A minibinder against a bacterial hydrogenase subunit domain

Our starting design is a 64-residue minibinder that lays two helices against a largely helical face of its target, a bacterial F420-non-reducing hydrogenase iron-sulfur subunit D domain-containing protein. Every structure and every effect on binding described here is computed, not measured.

The target sequence: MGDWMSEHTNSNHQIGRIVAFCCNYTAGVATDTLREAGLIPESLEMKKLSCTGRIEVSVLLDAFEKGAEAVFVAGCRADECHNLSGSRRAEKRVGYAKILLKELDIDPDRIEMFFVHCGETEPIVEAAREMTARISKLERLHST

The starting binder: PNSPSAIRKQAEKIIRILQRIFKRLRGGDGGDKISEKTIEKLRKILLKYLLDDEEDAEAEEEDP

Predicted starting complex, target first:
Amino acid sequence: MGDWMSEHTNSNHQIGRIVAFCCNYTAGVATDTLREAGLIPESLEMKKLSCTGRIEVSVLLDAFEKGAEAVFVAGCRADECHNLSGSRRAEKRVGYAKILLKELDIDPDRIEMFFVHCGETEPIVEAAREMTARISKLERLHST
Amino acid sequence: PNSPSAIRKQAEKIIRILQRIFKRLRGGDGGDKISEKTIEKLRKILLKYLLDDEEDAEAEEEDP
Repeated sequence: MGDWMSEHTNSNHQIGRIVAFCCNYTAGVATDTLREAGLIPESLEMKKLSCTGRIEVSVLLDAFEKGAEAVFVAGCRADECHNLSGSRRAEKRVGYAKILLKELDIDPDRIEMFFVHCGETEPIVEAAREMTARISKLERLHST
Repeated sequence: PNSPSAIRKQAEKIIRILQRIFKRLRGGDGGDKISEKTIEKLRKILLKYLLDDEEDAEAEEEDP
């Protein structure tokens, strides 16, 4: 276990409370821009993929297994890019994840699908704030 | 993969993930395992999901 200033630690030492999945086209440049400007919250871990349509339900659930409290997918809007079928597949898989969580009496709203315009940074930050609010509310309900 | 045994393997992998999620987000000391009845229900849901996901990859093979 290293110091806080240590650069050489496990890459997963800081597990984000919120894990977001996005394709390179939607969030690639936006994520780099946000990180350089210091606008990515410490609670948010961004994972870039070649296509959101390749996200299997197990990948979404694996984030929860590893410690995430909320997960979202940021996909391109249907009218903006040729990843239309990928975003629809991602939406369907998020829906299945919601069903599985609900069967375990876990709030299905811990996972969500957001459609964003390619390259937009502010909707990603807003989605992270929404998911933060959701888990904060759930923590208060479970404290009884 | 499209084989029935591959689909069953995928479902069991997801069930193991769900058991760990359940322990983290819902479980307590006495409730860290999902009941057998719930596991069987999850298996049925997962097999339906995995077949539906296969249908998306094949696209126009069959109407539900």

The binder's first helix runs past target L61, F64 and E65 toward L104 and I106. Its second helix crosses target E103, L100 and Y96, then presents acidic side chains to target K92 and R93. Substitutions always refer to the binder, and each variant is built on, and compared with, the best design so far.

We begin with D52E in the second helix, where the aspartate forms a salt bridge with target K92 and both packs against and hydrogen-bonds to target Y96. Predicted binding is essentially unchanged. The longer glutamate keeps only the hydrogen bond, which suggests that this salt bridge is dispensable.

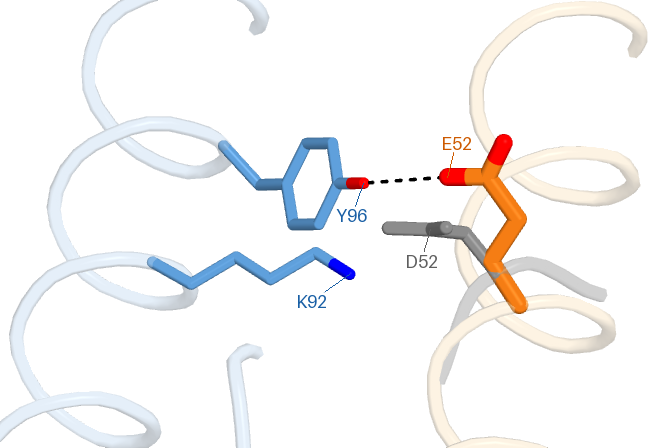
D52E beside target K92 and Y96, with the old side chain gray, the new one orange and target residues blue. Only one of the repeated predictions is pictured each time, with dashes for its possible hydrogen bonds; the text follows the consensus of the predictions, so the two can differ.

Next come F22P and L25M in the first helix, with L46R in the second. F22 rests on target L104, L25 on target I106 and R110, and L46 on target L100. The modelled interface deteriorates. P22 now meets target E65, M25 adds target G67 and E69, and R46 finds no steady partner, while binder I21 leaves target L61 and E65. Proline may distort the helix, and arginine suits a leucine surface poorly, but we cannot separate their effects.

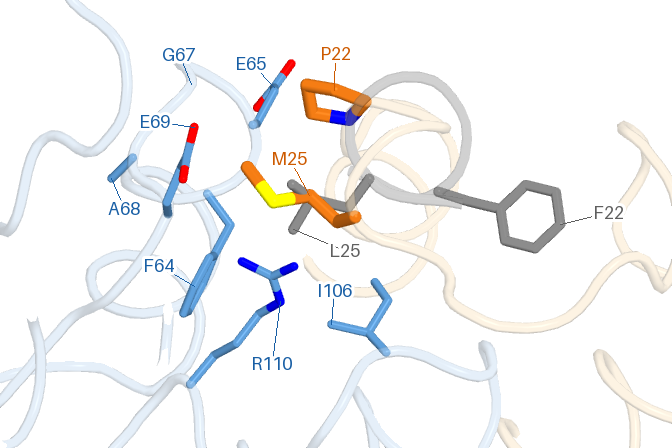
L25M and F22P near target F64, E65, G67, E69, I106 and R110.

Now take F22Y, K41R and I45L. F22 touches target L104, K41 pairs with target E103, and I45 lies across target I99, L100 and E103. The modelled interface holds steady. Tyrosine still covers L104 and arginine keeps the salt bridge, although L45 reaches only E103. Similar chemistry seems to be enough here.

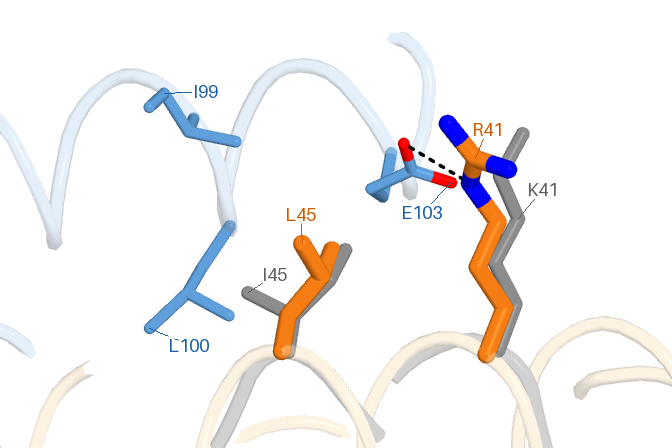
I45L and K41R with target I99, L100 and E103.

R20Y, L42D and Y49A involve both helices. R20 makes a salt bridge with target E65, L42 leans on target E103, and Y49 packs against target V57 and Y96 while hydrogen-bonding to the V57 backbone. This combination is predicted to diminish binding sharply. The binder has no reliable modelled placement, so we cannot read new contacts. An aspartate beside E103 could be repelled, and alanine could leave a gap, but both are conjectures.

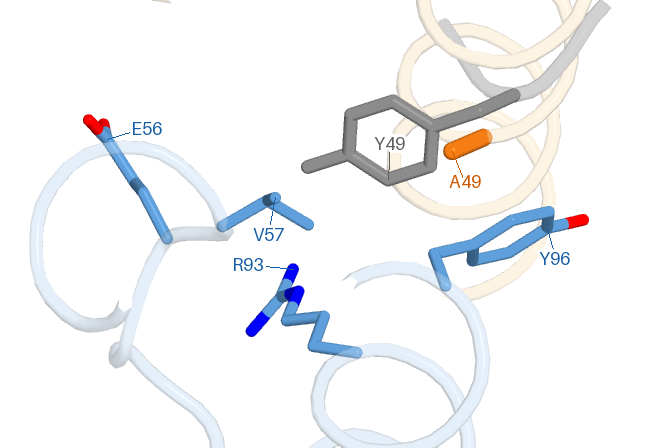
Y49A with target E56, V57, R93 and Y96.

Farther along the second helix, D56Q replaces an aspartate that pairs with target K92. Predicted binding stays level. Glutamine lies against the lysine without a salt bridge, so the charge appears optional.

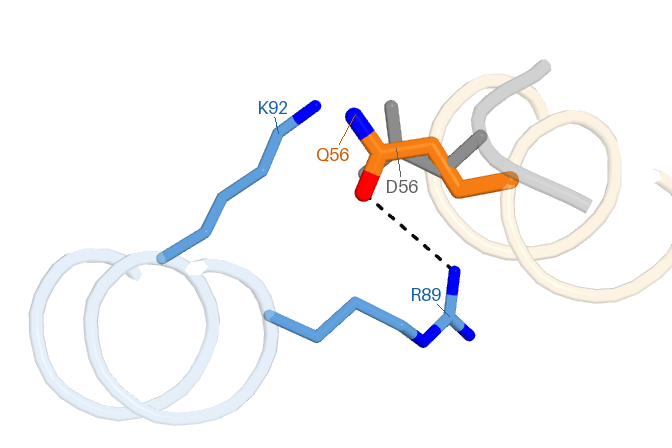
D56Q near target R89 and K92.

In the first helix, Q10E changes a glutamine that only grazes target E56 and S58. The modelled interface is no better or worse. Glutamate just brushes S58, probably too lightly to matter.

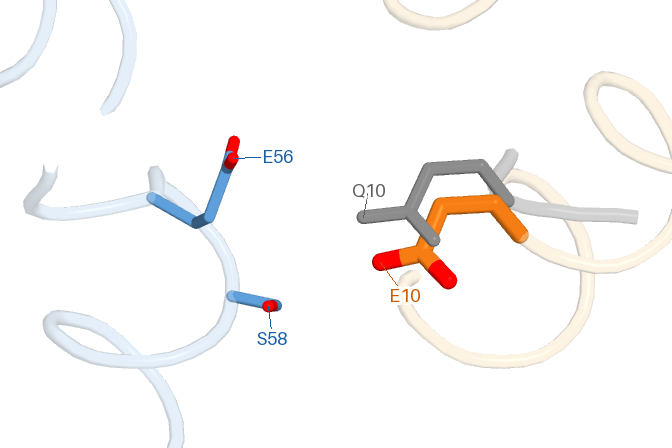
Q10E near target E56 and S58.

Y49H returns to the tyrosine that lies on target V57 and Y96 and bonds to the V57 backbone. We see no real change in predicted binding. Histidine preserves the packing but loses the hydrogen bond, and binder D53 now sits near the like-charged target E56. Apparently a smaller ring can do without that bond.

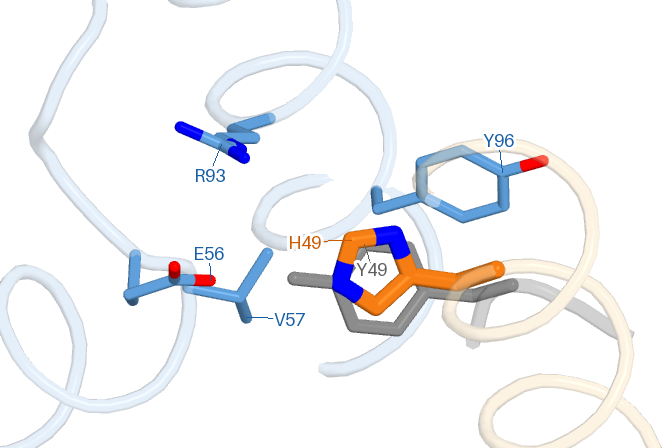
Y49H among target E56, V57, R93 and Y96.

Y49I replaces the same tyrosine, with its contacts to target V57 and Y96, by a branched aliphatic residue. It is predicted to boost binding, and this becomes the best design so far. Isoleucine gives up V57, keeps Y96 and reaches target L100, while binder D53 also settles against Y96. Since histidine shed the hydrogen bond without benefit, the gain likely comes from a closer nonpolar fit between Y96 and L100.

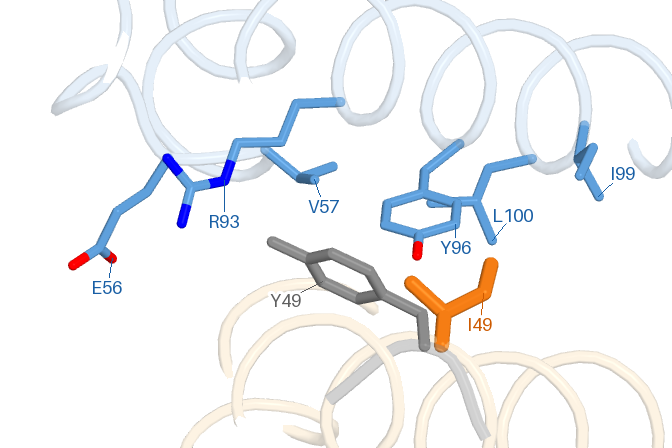
Y49I among target V57, Y96, I99 and L100.

With I49 carried forward, A57E alters a second-helix alanine that scarcely reaches target R89. Predicted binding hardly moves. Glutamate does form a salt bridge with target R93, but an exposed charge pair may barely repay the cost of displacing water.

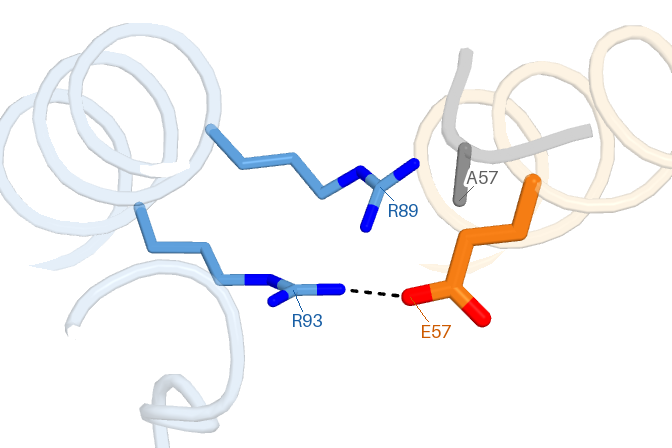
A57E near target R89 and R93.

Consider Q10R, K13Y and D63N together. In the first helix, Q10 skims target E56 and K13 skims target S58, while D63, in the tail, has no lasting contact. The modelled interface remains comparable. Y13 still only skims S58, and neither R10 nor N63 engages the target, so these positions look peripheral. Elsewhere, binder D52 pairs with target K92 and binder D53 slips off target Y96.

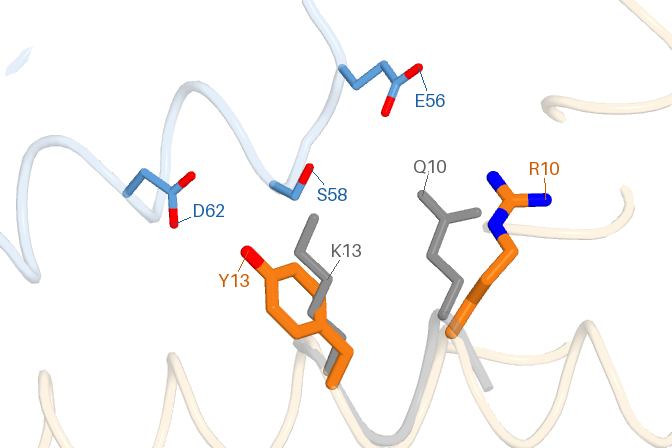
Q10R and K13Y near target E56, S58 and D62.

E61L, at the end of the second helix, changes a glutamate with no stable target partner. There is no appreciable effect on predicted binding. Leucine finds no partner either, so its nonpolar surface presumably goes unused.

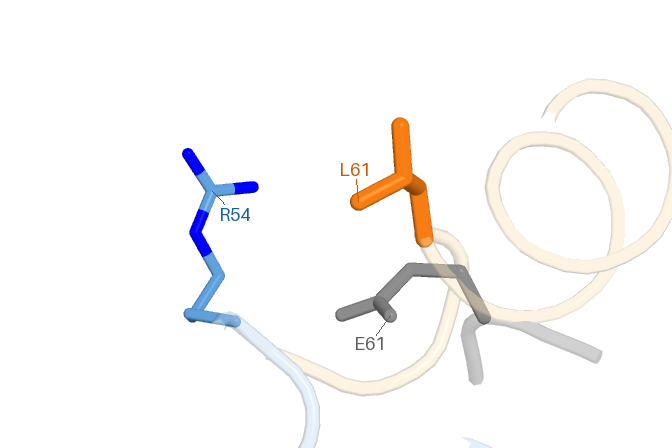
E61L near target R54, with the old binder laid onto the new pose.

The next variant combines L25K, I34W and D52E. L25 contacts target I106 and R110, I34 in the connecting loop contacts target L104, and D52 now only grazes target Y96. Overall, the modelled interface is about the same. K25 lies against target I106 and L141, W34 stays on L104, and E52 remains marginal. Lysine's long hydrocarbon stem may stand in for leucine.

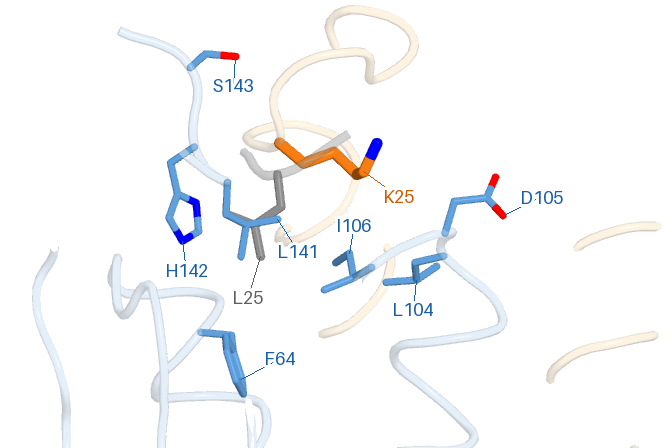
L25K with target F64, L104, I106 and L141.

Then we have L18Y, F22L and K41M. L18, in the first helix, nestles among target L61, L100 and L104; F22 also touches L104, and K41 pairs with target E103. Here the modelled interface deteriorates badly. Y18 loses L61 and L100, lying instead against E103 and L104. L22 retains L104, and M41 touches E103 without a salt bridge. Binder I21, I34 and L42 also lose packing, against target F64, L104 and E103 respectively. Tyrosine may be too bulky and polar for that leucine-lined site, though it is not tested alone.

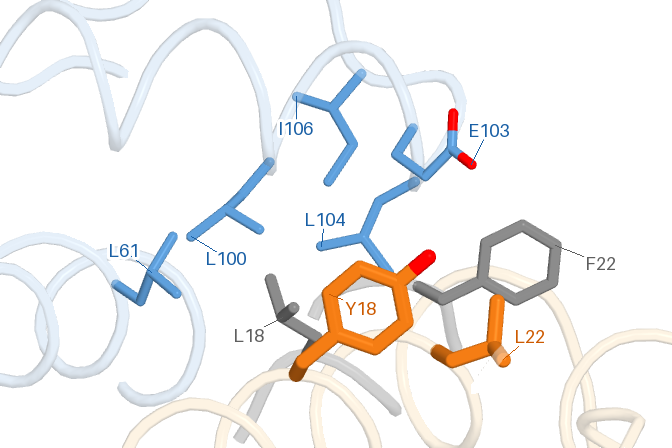
L18Y and F22L with target L61, L100, E103, L104 and I106.

K41E, by itself, reverses the charge of the lysine paired with target E103. Predicted binding is much as before. The glutamate makes only glancing contact with E103, perhaps avoiding repulsion that way. So losing this salt bridge is unlikely to explain the previous result on its own.

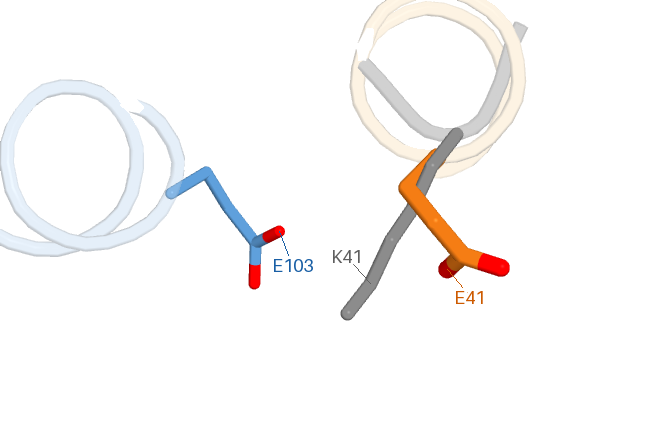
K41E beside target E103.

R20L replaces the first-helix arginine that packs against and pairs with target E65. The modelled interface keeps its standing. Leucine maintains the packing, and binder D52 picks up a salt bridge to target K92. A positive charge seems unnecessary at position 20.

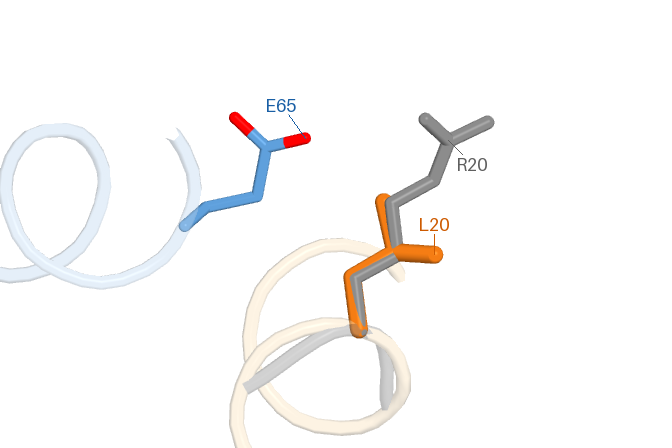
R20L beside target E65.

Now we combine L25F, R26Y and D52E. At the end of the first helix, L25 touches target I106 and R110, while R26 packs against target D105 and I106 and bonds to the D105 backbone. D52 barely meets target Y96. The modelled interface improves, and all three substitutions are carried forward. F25 keeps the leucine's partners, Y26 keeps the arginine's and adds a hydrogen bond to the target L104 backbone, and binder E60 packs against target S85. E52 still barely meets Y96. The aromatic pair plausibly covers the target loop better, but no variant isolates either ring.

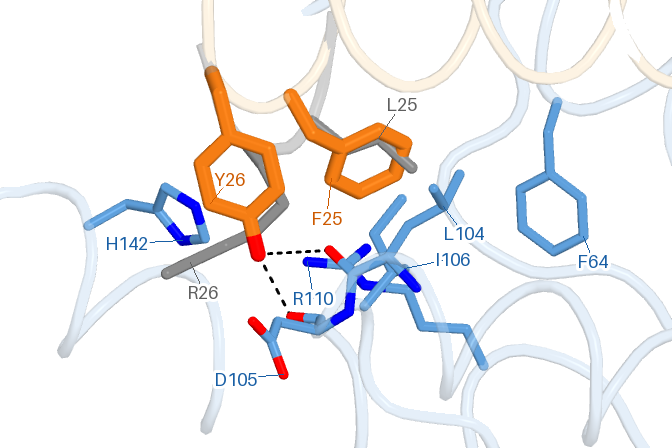
R26Y and L25F with target L104, D105, I106 and R110.

F22W, A57V and E60D follow. F22 sits on target L104, A57 grazes target R89, and E60, in the second helix, pairs with R89 while touching and hydrogen-bonding to target S85. Predicted binding neither rises nor falls appreciably. Tryptophan stays on L104, valine packs against R89, and the shorter aspartate keeps the salt bridge but loses S85. Small gains and losses may cancel.

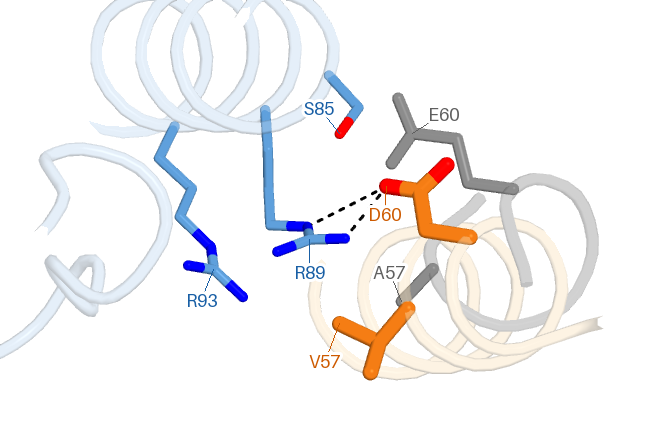
E60D and A57V near target S85, R89 and R93.

The best design overall therefore carries L25F, R26Y, Y49I and D52E. It has a confidently modelled interface and is predicted to bind better than the starting design.

The final binder: PNSPSAIRKQAEKIIRILQRIFKRFYGGDGGDKISEKTIEKLRKILLKILLEDEEDAEAEEEDP

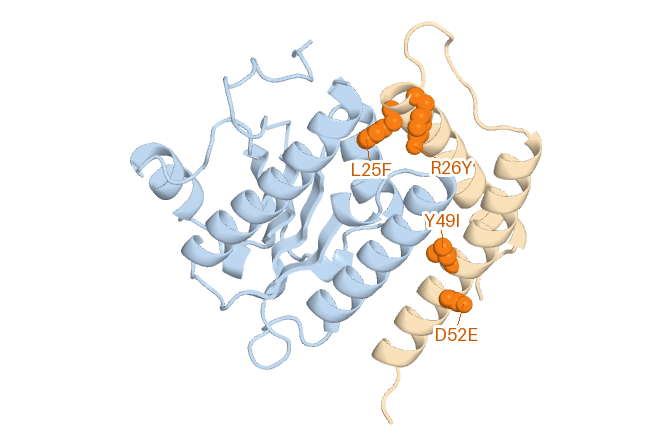
The final complex, with the target pale blue, the binder pale orange and side chains that differ from the start as orange spheres.

What does this target want? The predictions favor a nonpolar core: binder L18, I21 and L46 over the patch formed by target L61, F64, L100 and L104, an aromatic residue at binder position 22 against L104, and isoleucine at 49 between target Y96 and L100. They also favor phenylalanine and tyrosine at binder positions 25 and 26, along the target's D105 and I106 loop, although that evidence comes from a combined change.

Around the rim, the predictions are permissive. Salt bridges from binder positions 20, 41, 52 and 56 can each be given up, and adding one at 57 brings no clear gain. They argue for caution with tyrosine at binder position 18, proline at 22, aspartate at 42, arginine at 46 and alanine at 49, each a suspect from a group of substitutions that together diminish predicted binding. Above all, they favor a close nonpolar fit over additional surface charge pairs.